# Design review: a helical minibinder against ribosomal protein L7Ae

## The starting design and how it sat

The target was the 50S ribosomal protein L7Ae from Piroplasmida, and the binder was a minibinder of 94 residues.

Target sequence: MSESTQNVEEPLVEESAYVSPIAKPRLGGKSLLRSLKLVKRAIAVEKLAKMNNTEGKGYSDLELTRLVKRGVQDVTKSLRKGATGIVLIASDVHPVDTVAHLPILCEELSLSYAYVTSKKILSDVCHSRRPTCVVLVVKPFNDFAKRISKLSDSDVSKLDYSELYNKVDVNIRKHHPFL

Starting binder sequence: MSEEEEAERERRFLEDFAVAHQLALRVFKRIMLMKRNLGDREAVRKYGREAEKLLREFEKAFEKVKRDFPEQKDAINYLRRRLEKFRSELRRLQ

Here is the predicted structure of the unmutated complex.
Amino acid sequence: MSESTQNVEEPLVEESAYVSPIAKPRLGGKSLLRSLKLVKRAIAVEKLAKMNNTEGKGYSDLELTRLVKRGVQDVTKSLRKGATGIVLIASDVHPVDTVAHLPILCEELSLSYAYVTSKKILSDVCHSRRPTCVVLVVKPFNDFAKRISKLSDSDVSKLDYSELYNKVDVNIRKHHPFL
Amino acid sequence: MSEEEEAERERRFLEDFAVAHQLALRVFKRIMLMKRNLGDREAVRKYGREAEKLLREFEKAFEKVKRDFPEQKDAINYLRRRLEKFRSELRRLQ
């Protein structure tokens, strides 16, 4: 059990205690929180960029609408097509071979990957009602901060996740048992 | 088999699968190091020896999974494909 109960003090169905033994390295504590914050910021940028496109505002940036990939199929496909970023894999996926190829693919591409607590925590940060087995957060590209600032007249600099991305990436690589 | 017994058997399977999977990652890493250092014969020989040692451990872990959990067809097929790939690549790189 974690040190505290958050928003699900008494679930209607008993929570599984299952943690896949292949789930290494697993993020905990501050590292977990930073990785989830990273996903949240990437999603916020996506939403702002999509809102600009939908409302017909002057600045359109298609790449900023595609910062988070979700699901085993889409993440695998994106990685094979050359997407770069940090891969976060749920620790409670059944059957285990569903995600077993992702660590090898990430190692082949020299990309950071780590495991987070559950499908539920990923679906929560992605605002999805379906369990989410894996997400890819795209690496900030050239002029990232500048392109984000163009999405709004107000100060949206907090949405630039470049520093947070680097902090998470360095931490994963430093503590990775197989790299 | 009871629900409790099934859960314990699955837990044991997942533990043994994880050992094999982790060894596969370590073998793969050594093969990648060989490929990245093809012009350095001493480096290729070093990483090749490390890969062969890890491959023998992977083979033992895979055989344990196959022996103890033969019903786990998809996982066994995954591990078999990795083993065949590792053997092929090490033979080619030597």
């Amino acid at each position: 059990m974690s040190e505290s109960t958050q928003n699900v003090e008494e679930p209607l169905v008993e929570e599984s205690a299952y943690v896949s033994p292949i789930a290494k390295p697993r993020l905990g504590g501050k590292s977990l929180l930073r990785s989830l914050k990273l996903v949240k910021r990437a999603i916020a940028v996506e939403k702002l960029a999509k809102m600009n496109n939908t409302e017909g505002k002057g600045y359109s940036d298609l790449e900023l609408t595609r910062l988070v990939k979700r699901g085993v199929q889409d993440v695998t496909k994106s990685l094979r097509k050359g997407a770069t970023g940090i891969v976060l894999i749920a620790s409670d996926v059944h059957p285990v071979d569903t995600v077993a190829h992702l660590p090898i693919l990430c190692e082949e591409l020299s990309l950071s990957y780590a495991y987070v607590t559950s499908k539920k925590i990923l679906s929560d940060v992605c605002h999805s009602r379906r369990p989410t087995c894996v997400v890819l957060v795209v690496k900030p590209f050239n002029d990232f901060a500048k392109r984000i600032s163009k999405l709004s007249d107000s100060d949206v600099s907090k949405l630039d996740y470049s520093e947070l991305y680097n902090k998470v990436d360095v931490n994963i690589r430093k503590h990775h048992p197989f790299l | 088999m009871s629900e409790e017994e099934e859960a314990e058997r699955e837990r044991r399977f997942l533990e043994d699968f994880a050992v094999a999977h982790q060894l596969a990652l370590r073998v793969f890493k050594r093969i990648m190091l060989m490929k990245r250092n093809l012009g350095d014969r001493e480096a290729v020989r070093k990483y090749g020896r490390e890969a062969e040692k890890l491959l023998r451990e992977f083979e033992k872990a895979f055989e344990k999974v196959k022996r103890d959990f033969p019903e786990q067809k998809d996982a066994i097929n995954y591990l078999r494909r990795r083993l065949e790939k590792f053997r092929s690549e090490l033979r080619r790189l030597q």

Every structure and every change in binding described here came from computation, and none was measured.

The starting design lay against the target mainly through helix 1. Near the beginning of that helix, binder Glu10 hydrogen-bonded to target His94. Binder Leu14, Phe17 and Ala18 together covered a largely nonpolar patch formed by target Tyr18, Pro21, Ile22, Val96 and Ala100. Binder His21 rested on target Ile22 and Ala100 and hydrogen-bonded to the backbone of the latter. Farther along, binder Leu25 met target Pro103, Ile104 and Phe178, binder Phe28 lay across target Ile104, Glu107 and Glu108, and binder Arg36 hydrogen-bonded to target Ser110.

Helix 3 supplied a second line of contact. Binder Tyr78 met target Ala100, binder Arg82 leaned on target Ile104, and binder Asp74 sat close to the like charge of target Asp97.

Each mutant carried one substitution and was compared with the incumbent, the best design up to that point.

## Helix 1 at the rim, beside target Lys24

Introduced into the binder, leucine in place of Gln22 lowered the predicted affinity. The glutamine had only grazed target Pro21, Lys24 and Phe178. A nonpolar side chain might seem a reasonable partner for the proline and phenylalanine rings, but the mutant could not be placed reliably on the target, so there were no new contacts to explain the loss.

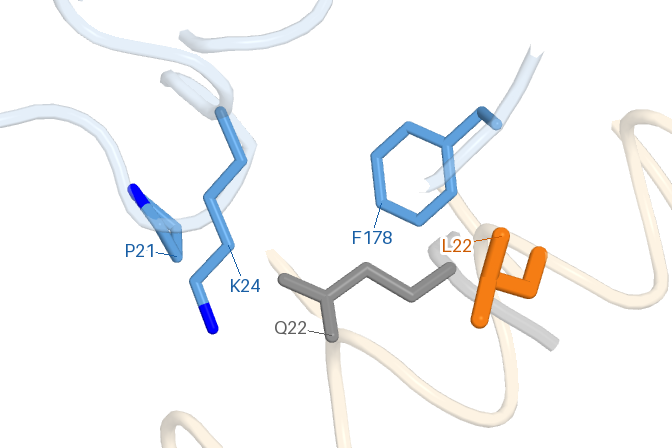
Leucine (orange) in place of binder Gln22 (gray), with target Pro21, Lys24 and Phe178 in blue. Throughout, dashed lines are the polar contacts of just the one model drawn; the text goes by what most predictions agree on, which may be fewer bonds.

Modelled binding strength for the mutant with methionine in place of Gln22 seemed lower than for the incumbent. Methionine is unbranched and flexible, closer in shape to glutamine, yet it too gave no dependable bound arrangement. This suggested that the branching of leucine had not been the whole problem.

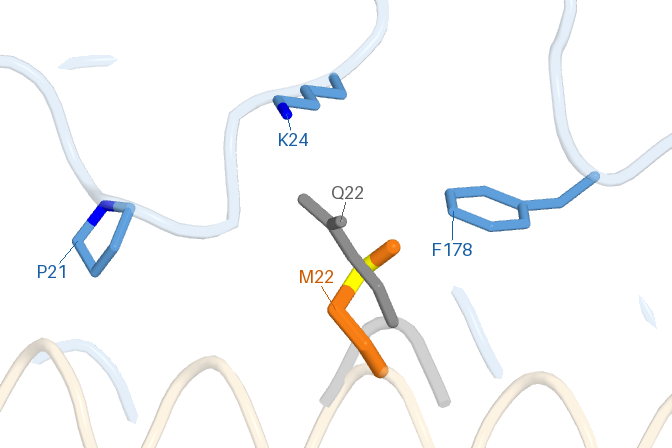
Methionine in place of binder Gln22, shown with target Pro21, Lys24 and Phe178.

The mutant with isoleucine in place of Gln22 was predicted to bind less tightly than the incumbent. Its position on the target was again uncertain. Since all three nonpolar replacements lost ground, one inference was that this rim position near target Lys24 suited a polar amide, however light its contacts. Gln22 was retained.

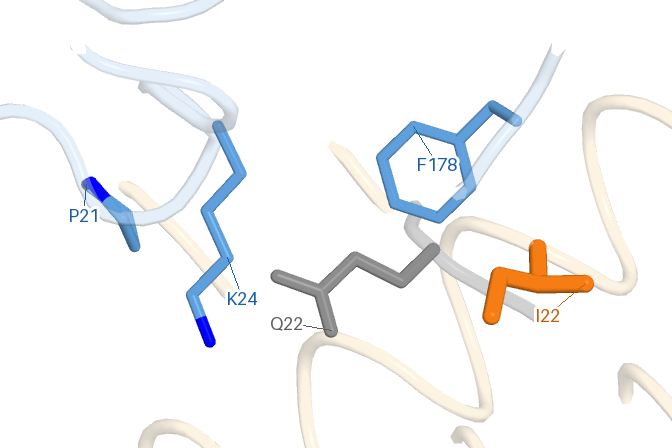
Isoleucine in place of binder Gln22, alongside target Pro21, Lys24 and Phe178.

## Helix 1 over target Val96

Modelling isoleucine in place of Leu14 suggested poorer binding to the target. The leucine had nestled against target Tyr18, Pro21 and Val96, whereas the mutant yielded no trustworthy complex. Isoleucine has the same volume but branches next to the backbone, which may have fitted the patch or the helix less well. The substitution was dropped.

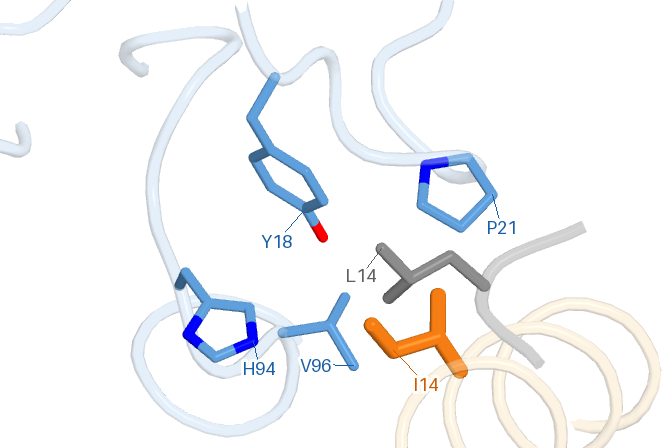
Isoleucine in place of binder Leu14, with target Tyr18, Pro21, His94 and Val96.

Placed in the binder, isoleucine in place of Phe17 compromised the computed affinity. The aromatic ring had spanned target Ile22, Val96 and Ala100. A shorter, branched side chain would probably cover less of that nonpolar surface, although the mutant's placement was too uncertain to confirm this. Phe17 stayed.

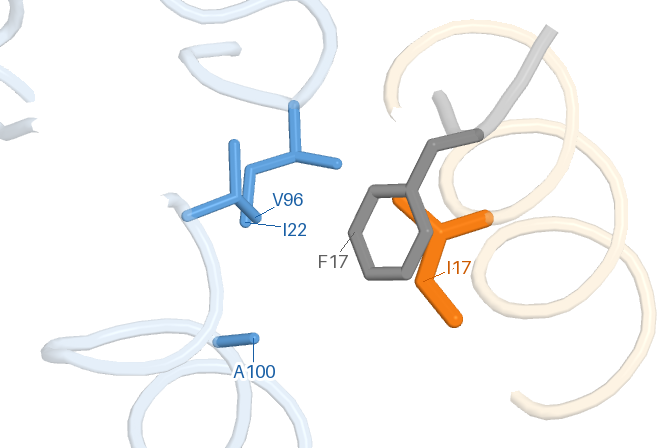
Isoleucine in place of binder Phe17, with target Ile22, Val96 and Ala100.

## Helix 1 along target Pro21 and Phe178

With methionine in place of Glu15, predicted binding strength seemed level with the incumbent. The glutamate had only brushed target Pro21, while the methionine settled against its ring. The added nonpolar contact brought no evident benefit, perhaps because it lay at the edge of the interface, and Glu15 was kept.

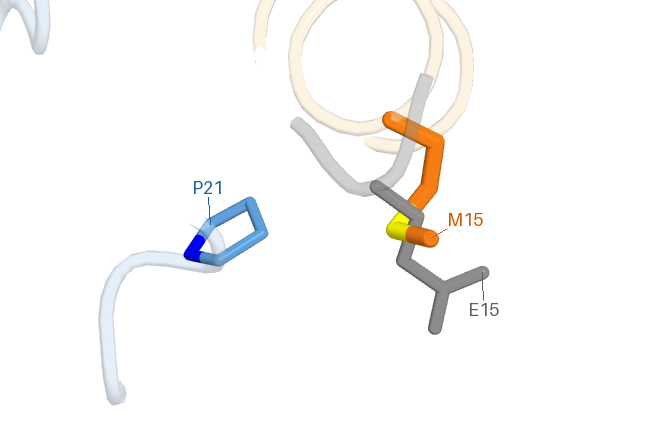
Methionine in place of binder Glu15, next to target Pro21.

The mutant carrying tryptophan in place of Arg26 was expected to bind about as tightly as the incumbent. The arginine had made glancing contact with target Phe178, and the tryptophan lay more fully against it. Aromatic side chains often pair well, but this peripheral pairing apparently added little, and it was not carried forward.

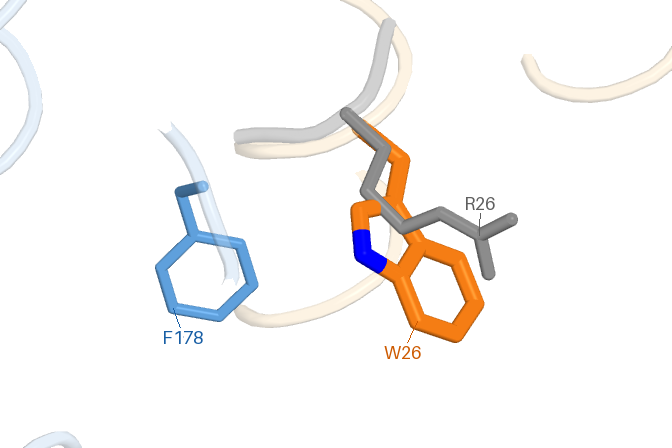
Tryptophan in place of binder Arg26, next to target Phe178.

The calculation for leucine in place of Ala18 pointed to poorer binding. The alanine's methyl group had fitted against target Pro21 and Ile22, in the midst of the contact face. No reliable binding mode emerged for the mutant. A plausible reading was that the helix passed too close to this target loop to admit a larger side chain.

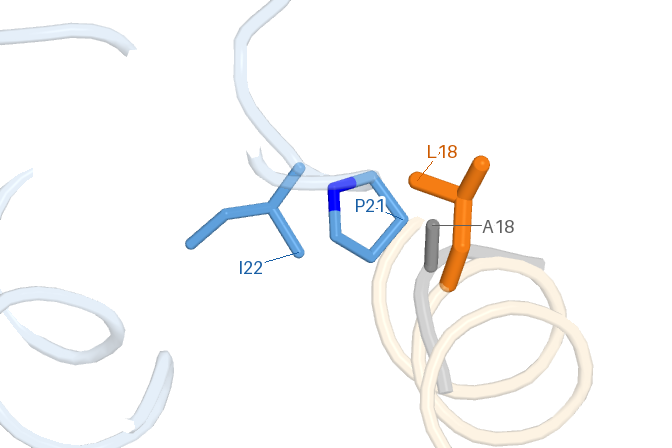
Leucine in place of binder Ala18, with target Pro21 and Ile22.

Introducing lysine in place of Leu25 conserved the predicted affinity. The leucine had sat among target Pro103, Ile104 and Phe178, but the mutant bound in a different pose, with the lysine against target Pro177 and Phe178. A charged group is costly to bury among nonpolar residues, which may have prompted the shift. The even outcome therefore did not show that lysine suited the original site, and Leu25 remained.

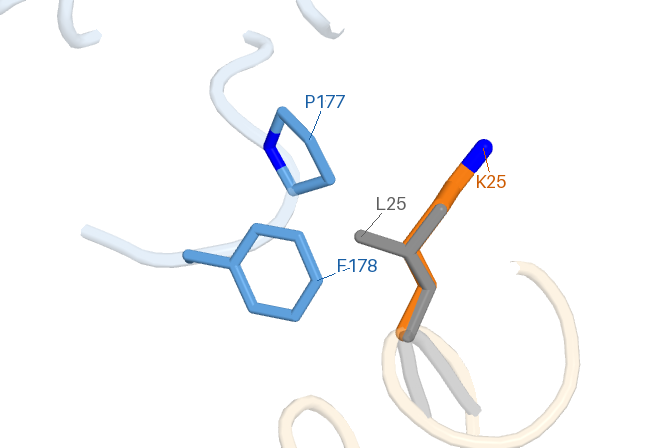
Lysine in place of binder Leu25, with the old binder laid onto the new pose and target Pro177 and Phe178 drawn.

Computed binding strength with isoleucine in place of Ala18 seemed lower than for the incumbent. As with leucine, the close fit against target Pro21 and Ile22 gave way to a complex that could not be modelled with confidence. Both results were consistent with a site that had room only for a small residue. The starting design was still the incumbent.

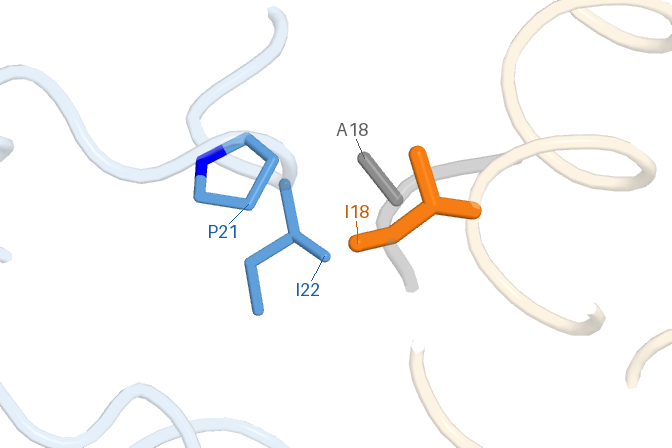
Isoleucine in place of binder Ala18, with target Pro21 and Ile22.

## Helix 3 against target Ala100

The mutant with phenylalanine in place of Tyr78 was predicted to bind more tightly than the incumbent. The tyrosine had rested on target Ala100 and hydrogen-bonded to its backbone. Phenylalanine, lacking the hydroxyl, gave up that bond but lay against target His101 and Ile104 as well as Ala100. The ring may have been freed to settle more broadly on the target helix, a gain that apparently outweighed the lost bond. This mutant became the incumbent.

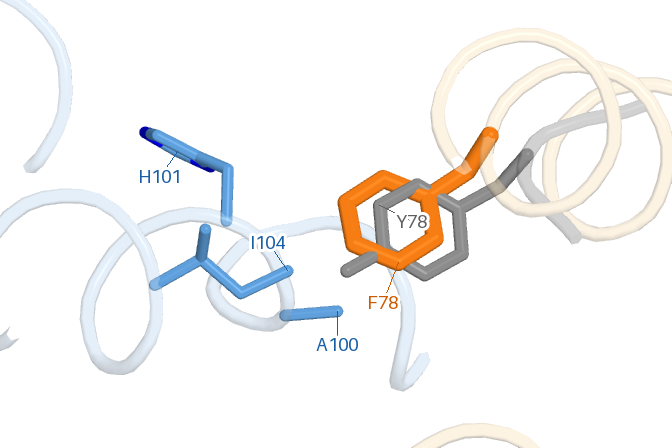
Phenylalanine in place of binder Tyr78, with target Ala100, His101 and Ile104.

## Helix 1 beside target Tyr18 and His94

Modelling glutamate in place of Leu14, in the design now carrying Phe78, suggested better binding to the target. The glutamate preserved the leucine's contacts with target Tyr18, Pro21 and Val96 and added hydrogen bonds to target Tyr18 and His94. Its methylene groups seemed to serve the nonpolar part of the site while its carboxylate reached the polar groups, something neither leucine nor isoleucine could do. Glu14 was carried forward with Phe78.

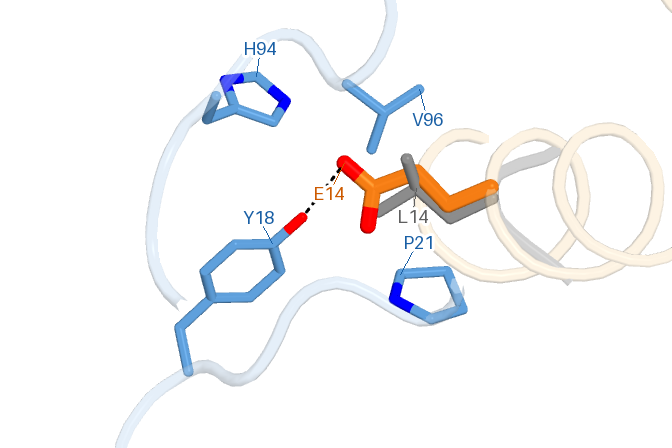
Glutamate in place of binder Leu14, with target Tyr18, Pro21, His94 and Val96.

## Helix 1 across target Ile104, Glu107 and Glu108

Introduced into that incumbent, leucine in place of Phe28 greatly improved the predicted affinity. By this stage the phenylalanine lay only on target Glu107 and Glu108, without the contact to target Ile104 seen in the starting design. Leucine reached all three, and binder Arg82 on helix 3 gained a salt bridge with target Glu108. The smaller side chain may have both fitted the target helix better and left room for the charges to pair, though the two effects could not be separated. Leu28 joined Glu14 and Phe78 in the new incumbent.

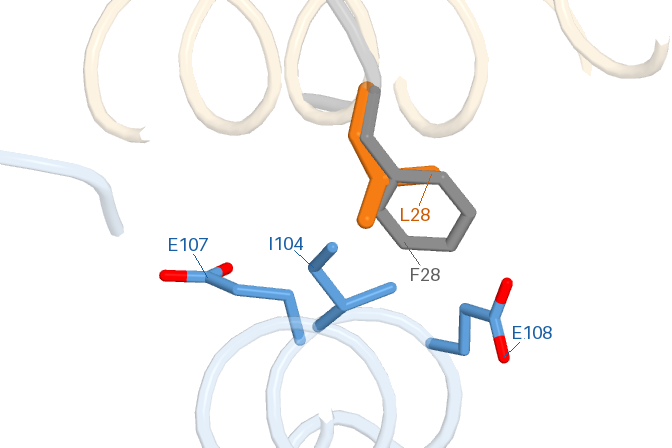
Leucine in place of binder Phe28, with target Ile104, Glu107 and Glu108.

## The outer flank of helix 1

Predicted binding strength for the mutant with leucine in place of Glu15 seemed on a par with the incumbent. Both side chains merely skimmed target Pro21. Together with the earlier methionine mutant, this suggested that the position gained little from being nonpolar, and the glutamate stayed.

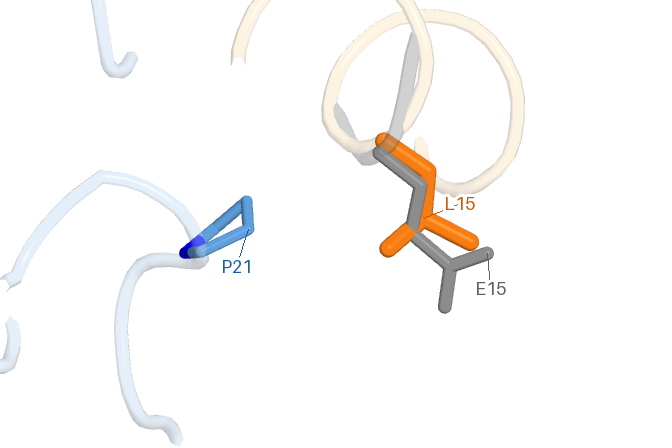
Leucine in place of binder Glu15, beside target Pro21.

The mutant with lysine in place of Arg26 was computed to bind about as tightly as the incumbent. Neither side chain kept a persistent contact with the target in this background. The exchange preserved the positive charge at a position off the contact face, which probably explained its lack of effect. The incumbent was unchanged.

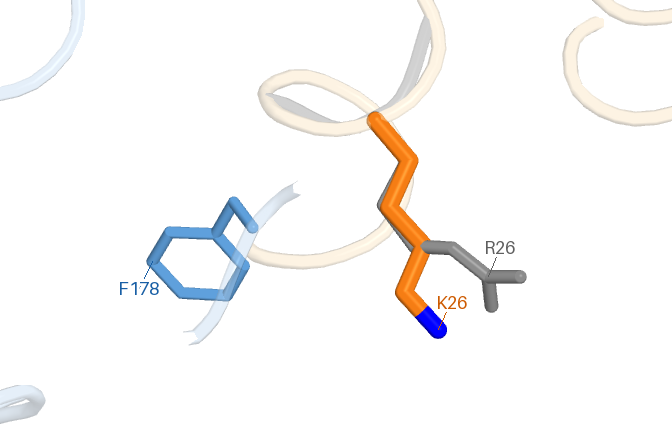
Lysine in place of binder Arg26, shown with target Phe178.

## The interface as a whole

The best design carried glutamate in place of Leu14, leucine in place of Phe28 and phenylalanine in place of Tyr78. It was predicted to bind far better than the starting design, and its interface was modelled with confidence.

Final binder sequence: MSEEEEAERERRFEEDFAVAHQLALRVLKRIMLMKRNLGDREAVRKYGREAEKLLREFEKAFEKVKRDFPEQKDAINFLRRRLEKFRSELRRLQ

In this complex, binder Glu14 still hydrogen-bonded to target His94 and lay on target Pro21 and Val96. Its contacts with target Tyr18 no longer appeared, nor did the starting bond from binder Glu10 to target His94. Binder Met32 rested on target Glu108, and binder His21 now also reached target Pro103.

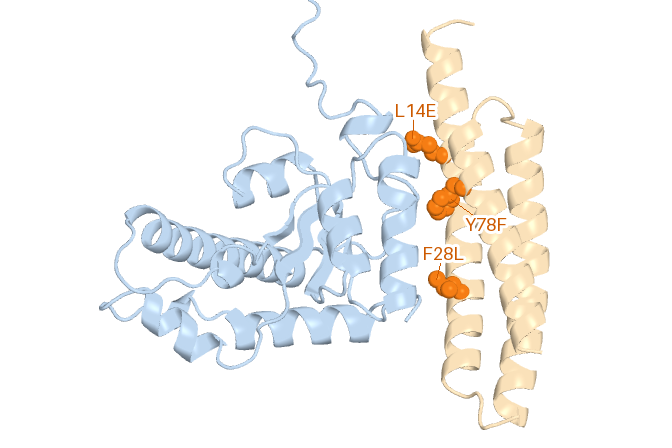
The whole final complex, with the target in pale blue, the binder in pale orange and the side chains that differ from the start as orange spheres.

## What the target asked of a binder

The predictions favored an interface carried by binder positions 14, 17, 18, 21, 25 and 28 on helix 1, supported by 78 and 82 on helix 3. They preferred glutamate at 14, able to cover nonpolar surface and bond to target His94, along with an aromatic ring at 17 and a small alanine at 18. Leucine was strongly preferred to phenylalanine at 28, accompanied by a salt bridge from binder Arg82 to target Glu108, and phenylalanine was preferred to tyrosine at 78. Leucine at 25 went with the original pose, whereas lysine changed it without predicted gain. Binder His21 and Arg36 kept their hydrogen bonds and binder Asp74 remained near target Asp97, but none of the three was varied, so their best side chains stayed unknown.

The predictions argued against bulk at binder position 18, isoleucine at 14 or 17, and nonpolar replacements for Gln22. They were indifferent to the substitutions tried at 15 and 26, where extra contact at the edge did not translate into stronger modelled binding.